# Mutating an antibody Fv against a bacterial DUF4404 domain-containing protein

Target sequence: MIQNTIEKIEERLKKAESLTEENKAELINLLSTLKAEIIELSNTHSEHAESITGFTELSAREATRKEKNPELMKLSLEGLAASVEGFETSHPTLVGVVNRICTALSNLGI

Starting Fv, with heavy chain (HC) and light chain (LC) each numbered sequentially: VH: EVQLQQSGPELVKPGASVKVSCKASGYTFTNYDIYWVKQNHGESLEWIAYIDPIIDKTFYNQKFQGKATVTLDKSSSTAFMHLNSLTSEDSAVYYCARDLNRDGFWGQGTLVTVSA VL: QAVVTQESALTTSPGETVTLTCRSSTGPITPGGGHNWVQEKPDHLFSGLIGVLNLRFPGVPARFSGSLTGDKAVLTITGAQTEDEAIYFCALGEGHTVVFGGGTKLTVL

Here is the predicted structure of the unmutated complex.
């Protein structure tokens, strides 16, 4: 489920017409790290792992739309950032990769 | 001005197939998923499938695997659902809907009646 | 498989606040996951109300609002009107799947 959703996000990014090859490569690398972190997290915090996955998919879909929905984009990115609150000490790599994904996707939505 | 216009009612015999169309207008067709929903006897709703036009992938309710096939024609902004090997249990109203989680536009429904 | 449960019927009065619930059998509803509320009016007229992140769809009156609490999605109608008499379906997503509840018939007297 988590793995399948991340693979769907990767495919969407690869096919997005508005992305440069540099942005695609950056996001795909970040998603690879995120997948590993979420799979590990799912062993002890399955609900958080699912929430992070859902917000990531939502944020990526909204950032790559031709006709943007700014309210949904903003809420999606805020939800993604919030989904890792409290993991700063125990899962610093997870928090770091999520913050980098939020920044990268926010730059696309602008 | 967003519209999802479905094909007309079908009256068919058991074992036949039908193809329901859903013509979209008033928006960029590839910007939204298309969902297909069955309404049983004017009451319950069952999700059949949705198709993601960006990645050209379809996701099916397991219950409808082998029964329904959904496709798109991007050049005509039309979604299709093919139902095969029809039985009386397939008699229902079938709806297309745009991206259920993100907006509220539904087609008018297509009545399929399977009668011996 | 997940079962989504809704009240079968509710009765309210014009001006009252009413809440409709939608409960998943599989536990908590993920905040970033898919969910939606749909209204069915007479003659099979379906329209969406609320979607992901409890976003109200364009043209839907402000009296409709959504929330998520644990294993429940909740639709609130603040100041119900007689035109709100309808059947309300919720749908919950898990991964690529969508499961509809049985629908709640709301009567406004």
């Amino acid at each position: 489920m988590i793995q399948n959703t991340i693979e769907k996000i990767e495919e969407r990014l690869k096919k997005a017409e508005s992305l440069t090859e540099e942005n695609k490569a950056e996001l795909i690398n970040l998603l690879s790290t995120l997948k590993a972190e979420i799979i590990e997290l799912s062993n002890t915090h399955s609900e958080h792992a699912e929430s992070i996955t859902g917000f990531t998919e939502l944020s990526a879909r909204e950032a790559t739309r031709k006709e943007k929905n700014p309210e949904l984009m903003k809420l999606s990115l805020e939800g993604l950032a919030a989904s890792v609150e409290g993991f700063e000490t125990s899962h610093p790599t997870l928090v770091g990769v999520v913050n980098r994904i939020c920044t990268a996707l926010s730059n696309l939505g602008i | 001005e967003v519209q999802l216009q479905q094909s007309g009612p079908e009256l068919v015999k058991p074992g036949a197939s039908v193809k329901v169309s859903c013509k979209a207008s008033g928006y960029t067709f590839t910007n939204y998923d298309i969902y297909w929903v069955k309404q049983n006897h004017g009451e319950s709703l069952e999700w059949i499938a949705y198709i993601d036009p960006i990645i050209d992938k379809t996701f099916y309710n397991q219950k409808f695997q082998g029964k329904a096939t959904v496709t798109l024609d991007k050049s005509s902004s039309t979604a299709f659902m093919h139902l095969n090997s029809l039985t009386s249990e397939d008699s229902a109203v079938y709806y297309c809907a745009r991206d259920l989680n993100r907006d509220g536009f539904w087609g008018q429904g297509t009545l399929v009646t399977v009668s011996a | 498989q997940a079962v989504v449960t809704q009240e079968s019927a509710l009765t309210t009065s014009p001006g009252e606040t009413v809440t409709l619930t939608c409960r998943s059998s599989t536990g908590p509803i993920t905040p970033g996951g898919g969910h939606n509320w749909v209204q069915e009016k007479p003659d099979h007229l379906f329209s969406g109300l609320i979607g992901v992140l409890n976003l109200r769809f364009p043209g839907v009156p402000a009296r409709f609002s959504g929330s998520l609490t644990g294993d429940k999605a909740v639709l609130t109608i603040t100041g119900a009107q007689t035109e709100d008499e309808a059947i309300y379906f919720c749908a919950l997503g898990e991964g690529h799947t969508v499961v509809f509840g049985g629908g709640t018939k709301l009567t406004v007297l």

Nothing here has been tested in the laboratory; all structures and binding effects are computed predictions.

## HC T28K

Problem: What happens when HC T28K puts a lysine into CDR-H1?

Solution: The mutation is predicted to be damaging. HC Thr28 hydrogen-bonds to target Glu67, whereas lysine gives up that bond and brings a positive charge close to target Lys66. HC Asn31 also loses its bond to the target Lys66 backbone. Repulsion probably compounds these losses.

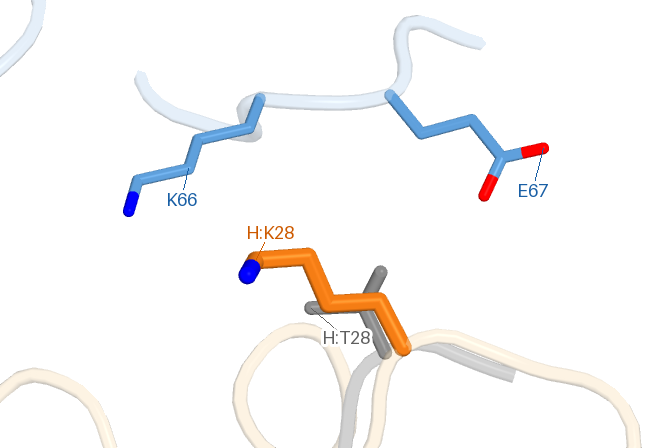
HC T28K beside target Lys66 and Glu67, with the old side chain gray, the new one orange and target residues blue. The close-ups each come from a single predicted structure, whose polar contacts are dashed; some don't hold up in repeat predictions, and the text doesn't count them.

## HC F59S

Problem: How does HC F59S, in CDR-H2, compare with the starting design?

Solution: It is predicted to be severely damaging. HC Phe59 rests against target Lys8, whose long hydrocarbon stem suits an aromatic neighbor. Serine is probably too small and polar to substitute, although the variant cannot be placed reliably on the target.

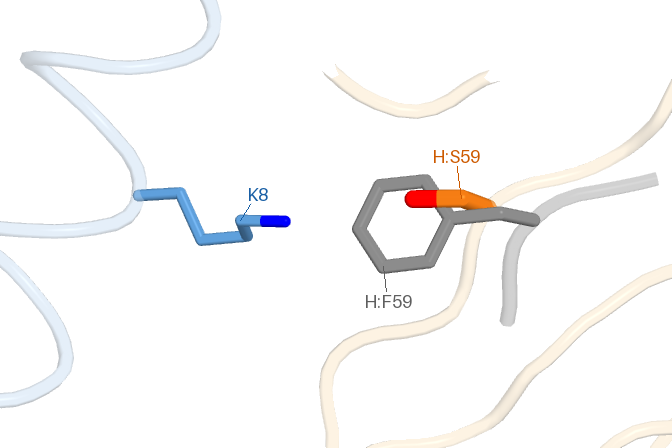
HC F59S with target Lys8.

## HC R102Y

Problem: What follows from HC R102Y, which trades a charge for a ring in CDR-H3?

Solution: The swap is predicted to be tolerated, with no clear gain. HC Arg102 forms a salt bridge with target Glu62 but crowds the like charges of target Arg61 and Arg65. Tyrosine gives up both attraction and repulsion, lying against target Leu58, Arg61, Glu62 and Leu72. Elsewhere, the bridge from HC Asp52 to target Arg61 disappears. Gains and losses seem to cancel, and arginine stays.

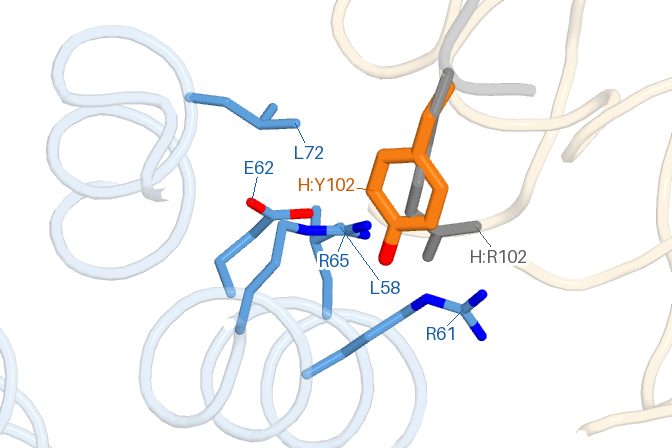
HC R102Y among target Leu58, Arg61, Glu62, Arg65 and Leu72.

## LC G32M

Problem: What does LC G32M do by adding a side chain to CDR-L1?

Solution: This variant is predicted to be damaging. LC Gly32 only grazes the target, while methionine presses against target Gly54, Phe55 and Leu58. However, HC Tyr50 and Phe59 lose hold of target Lys8, and HC Asn31 loses its bond to the target Lys66 backbone. The added bulk may shift the whole Fv.

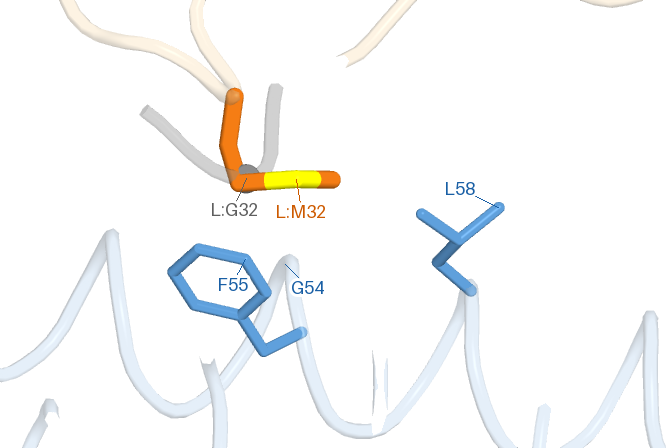
LC G32M near target Gly54, Phe55 and Leu58.

## HC R102F

Problem: How does phenylalanine fare in CDR-H3, with HC R102F?

Solution: Unlike tyrosine, it is predicted to be damaging. The salt bridge from HC Arg102 to target Glu62 is necessarily lost, and no trustworthy binding arrangement emerges. Since tyrosine differs only by a hydroxyl, this partly charged pocket may need some polarity.

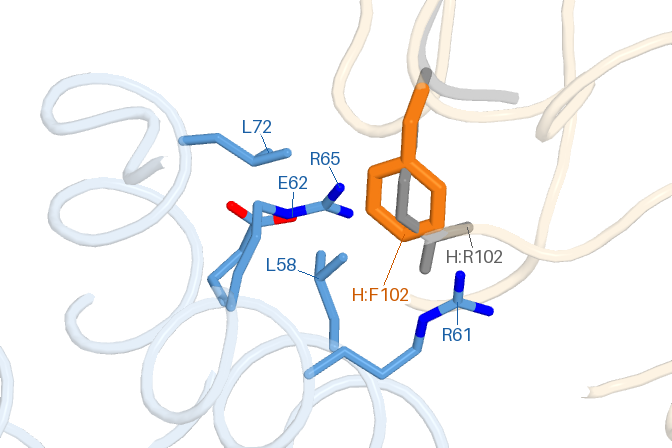
HC R102F with target Leu58, Arg61, Glu62, Arg65 and Leu72.

## HC N31V

Problem: What is the effect of HC N31V in CDR-H1?

Solution: Valine is predicted to be highly damaging. HC Asn31 lies against target Arg65, bonds to it through its own backbone, and hydrogen-bonds to the target Lys66 backbone. Valine's branched, nonpolar side chain cannot form hydrogen bonds, a plausible cause, though the variant's position on the target is uncertain.

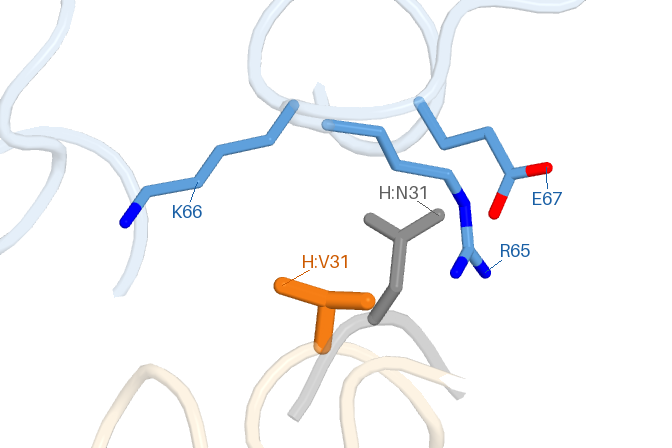
HC N31V beside target Arg65, Lys66 and Glu67.

## LC L53G

Problem: What comes of removing a CDR-L2 side chain with LC L53G?

Solution: The removal is predicted to be severely damaging. LC Leu53 nestles among target Phe55, Leu58, Leu72, Leu75 and Ser76, a largely hydrophobic helical surface. With glycine, the complex cannot be modelled dependably, which suggests that leucine serves as an anchor.

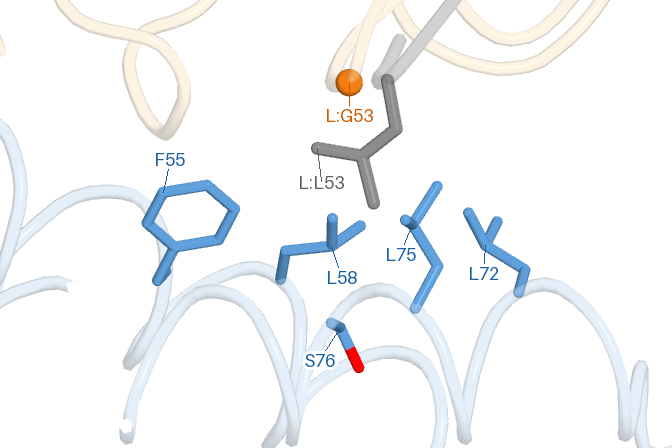
LC L53G facing target Phe55, Leu58, Leu72, Leu75 and Ser76.

## LC P31L

Problem: How does the design respond to LC P31L in CDR-L1?

Solution: This mutation is predicted to be very damaging. LC Pro31 sits against target Phe55. Leucine would seem a reasonable partner for that ring, yet the variant finds no convincing fit, leaving no contacts to explain the result.

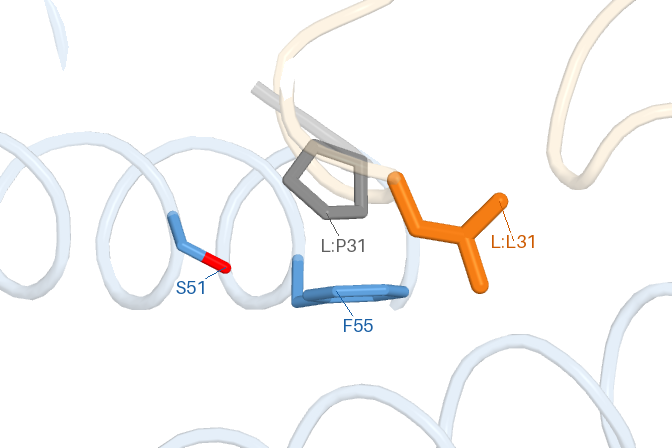
LC P31L near target Ser51 and Phe55.

## HC N31D

Problem: What happens when HC N31D turns an amide into an acid in CDR-H1?

Solution: The mutation is predicted to be advantageous, giving a new best design so far. Like asparagine, HC Asp31 touches target Arg65 and bonds to the target Lys66 backbone. It also lies against target Lys66 and bonds to the target Glu67 backbone, while HC Thr28 and Tyr32 gain contacts with the same loop. A carboxylate suits backbone amides and basic neighbors, which apparently outweighs the nearby negative charge of target Glu67. Subsequent variants carry HC N31D.

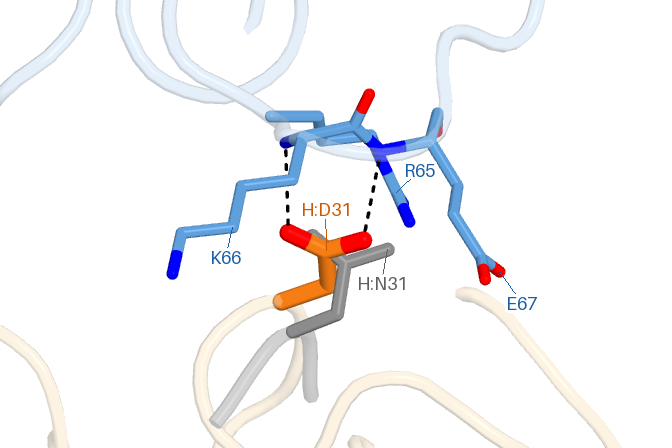
HC N31D beside target Arg65, Lys66 and Glu67.

## HC D52Y

Problem: How does HC D52Y, in CDR-H2, compare with the best design so far?

Solution: It is predicted to be severely damaging. HC Asp52 forms salt bridges with target Arg12 and Arg61. A bulky, neutral tyrosine cannot reproduce them, which may be why its binding geometry remains unresolved.

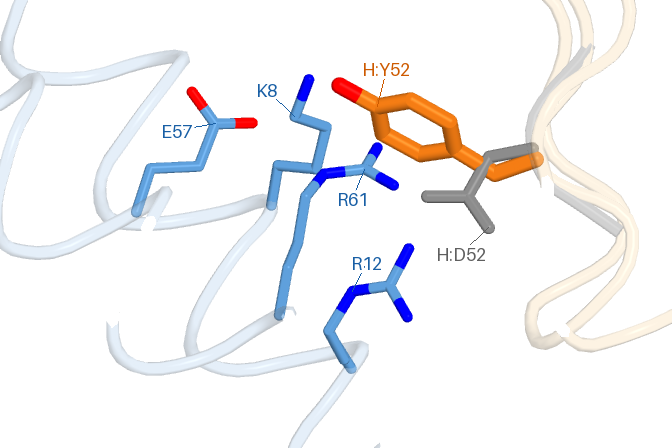
HC D52Y, overlaid on the earlier design's pose, with target Lys8, Arg12, Glu57 and Arg61.

## HC D52A

Problem: What about a small side chain at that position, with HC D52A?

Solution: Alanine, too, is predicted to be highly damaging. It merely brushes target Lys8 and Arg12, and the aspartate's salt bridges are gone. Since large and small neutral residues both do badly, the negative charge is probably what matters.

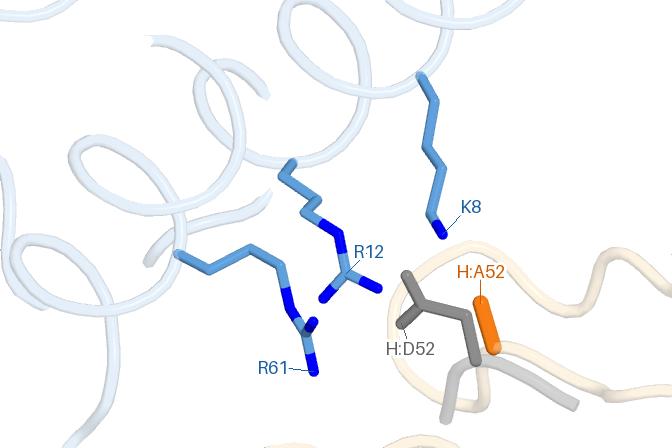
HC D52A with target Lys8, Arg12 and Arg61.

## LC P28A

Problem: What does LC P28A change in CDR-L1?

Solution: The mutation is predicted to be tolerated, making little difference. LC Pro28 leans on target Glu47, which alanine scarcely reaches. A nonpolar ring against an acidic residue probably contributes little. With no gain, proline is kept.

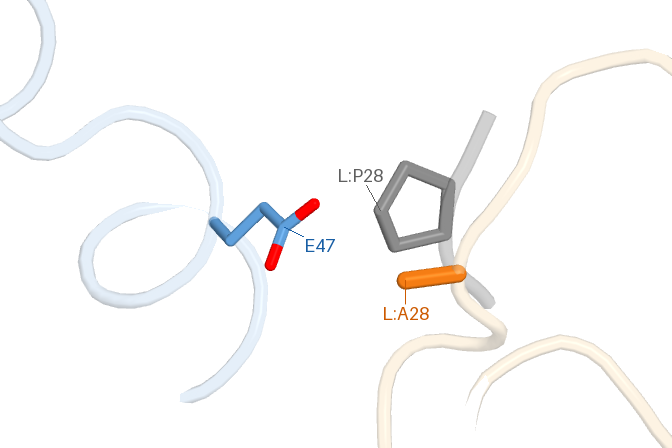
LC P28A beside target Glu47.

## LC P31K

Problem: How does a lysine fare in CDR-L1, with LC P31K?

Solution: Lysine is predicted to be tolerated but no better, so proline remains. It preserves the contact with target Phe55 and adds a hydrogen bond from its backbone to target Ser51. LC Thr30 gains a bond to target Glu50, while HC Thr28 loses its bond to target Glu67. Proline is evidently dispensable, so leucine's trouble may lie in its branching or lack of polarity.

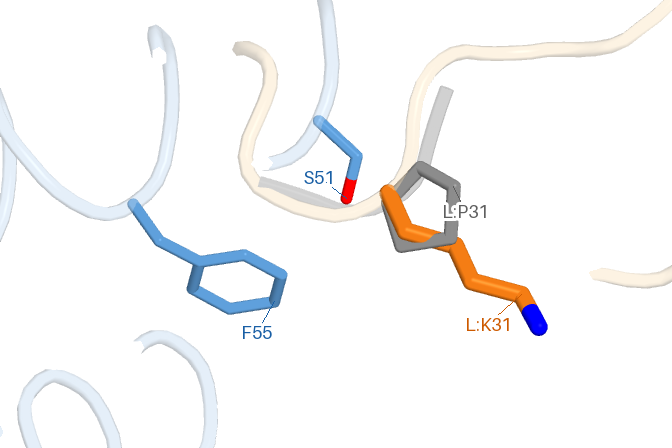
LC P31K near target Ser51 and Phe55.

## HC D31H

Problem: What results from placing histidine in CDR-H1 with HC D31H?

Solution: The variant is predicted to be severely damaging. Histidine keeps aspartate's bond to the target Lys66 backbone but not the one to the target Glu67 backbone. HC Tyr32 also stops bonding to target Arg65. Although HC Asp99 gains a salt bridge to that arginine, a larger ring without negative charge seems ill suited to this loop.

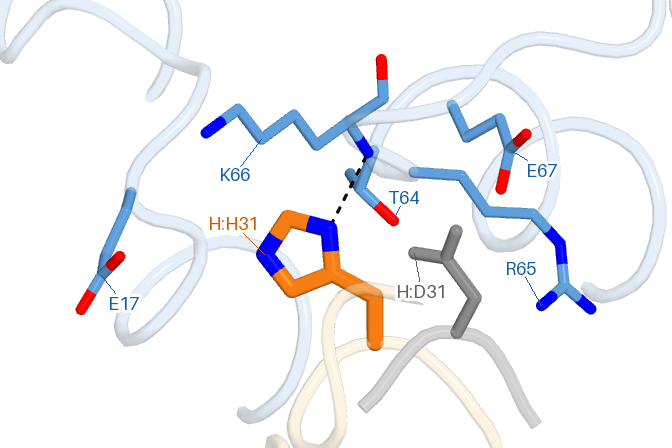
HC D31H with target Glu17, Thr64, Arg65, Lys66 and Glu67.

## HC D31Y

Problem: And how does tyrosine do there, with HC D31Y?

Solution: It is likewise predicted to be very damaging. Tyrosine still lies against target Arg65 and Lys66 but makes none of aspartate's hydrogen bonds, and HC Thr28 loses its close fit against the loop. Taken together, the variants suggest that this position needs a compact, polar side chain.

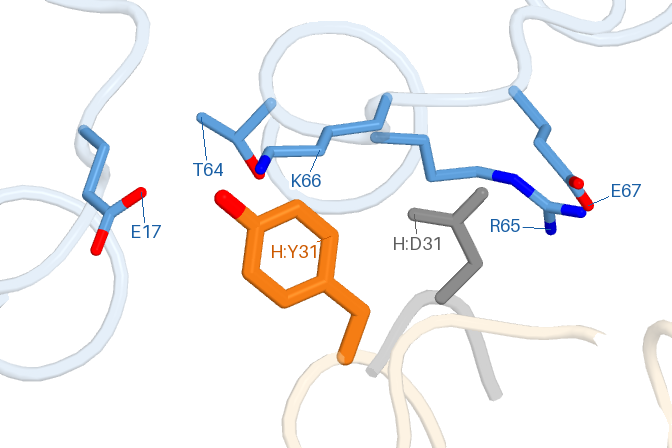
HC D31Y with target Glu17, Thr64, Arg65, Lys66 and Glu67.

## HC Y32V

Problem: What is the effect of HC Y32V, one step along CDR-H1?

Solution: Valine is predicted to be tolerated, leaving the design about level. HC Tyr32 touches and hydrogen-bonds to target Arg65, whereas valine only skims it. Those contacts appear to add little, but removing them brings no benefit, and tyrosine stays.

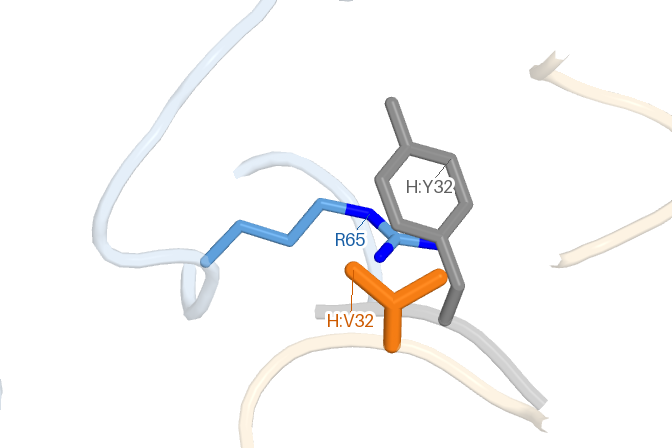
HC Y32V beside target Arg65.

## HC I54L

Problem: What happens when HC I54L moves a side-chain branch in CDR-H2?

Solution: The change is predicted to be advantageous and is kept. HC Ile54 rests against target Arg12, while leucine reaches target Lys15 as well. HC Asp52 gains contact with target Lys8, though HC Tyr32 loses its bond to target Arg65. Branching farther from the backbone probably lets leucine cover the hydrocarbon stems of these basic residues better.

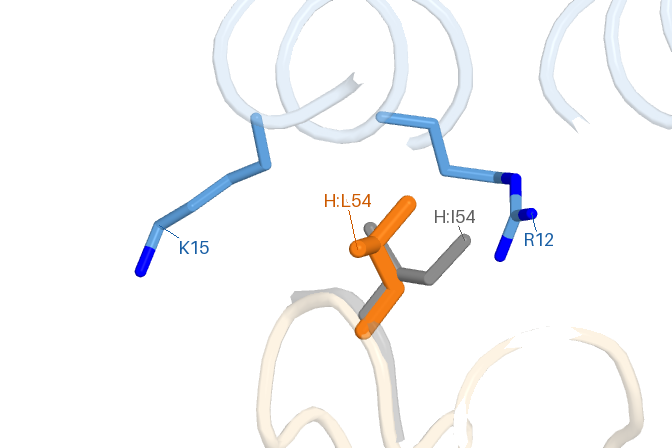
HC I54L with target Arg12 and Lys15.

## The resulting design

The best design overall combines HC N31D and HC I54L. It is predicted to bind far better than the starting Fv, with moderate confidence in the modelled interface.

Final sequence: VH: EVQLQQSGPELVKPGASVKVSCKASGYTFTDYDIYWVKQNHGESLEWIAYIDPLIDKTFYNQKFQGKATVTLDKSSSTAFMHLNSLTSEDSAVYYCARDLNRDGFWGQGTLVTVSA VL: QAVVTQESALTTSPGETVTLTCRSSTGPITPGGGHNWVQEKPDHLFSGLIGVLNLRFPGVPARFSGSLTGDKAVLTITGAQTEDEAIYFCALGEGHTVVFGGGTKLTVL

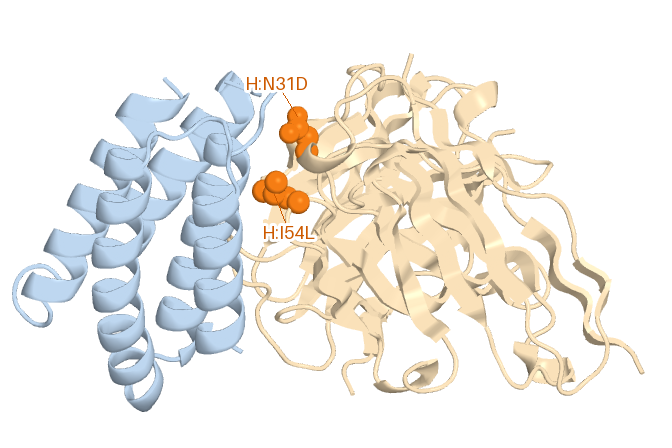
The final complex, with the target pale blue, the Fv pale orange and the side chains that differ from the start as orange spheres.

## What this target wants from a binder

The predictions favor small acidic side chains facing the target's basic patches: aspartate at HC 52 for target Arg12 and Arg61, and at HC 31 for the target loop from Arg65 to Glu67. Salt bridges from HC Asp33, Lys57 and Asp99 also appear in the final model, though no variant probes them.

They also favor nonpolar cover: HC Phe59 on target Lys8, HC Leu54 on target Arg12 and Lys15, and LC Leu53 in the patch around target Phe55, Leu58, Leu72 and Leu75. HC 102 accepts arginine or tyrosine, while LC 28 and HC 32 tolerate smaller residues.

The changes to avoid, by these predictions, are neutralizing HC 52, stripping down HC 59 or LC 53, and putting valine or a ring at HC 31. Leucine at LC 31 is also strongly disfavored, and lysine at HC 28, methionine at LC 32 and phenylalanine at HC 102 carry a smaller but clear predicted cost.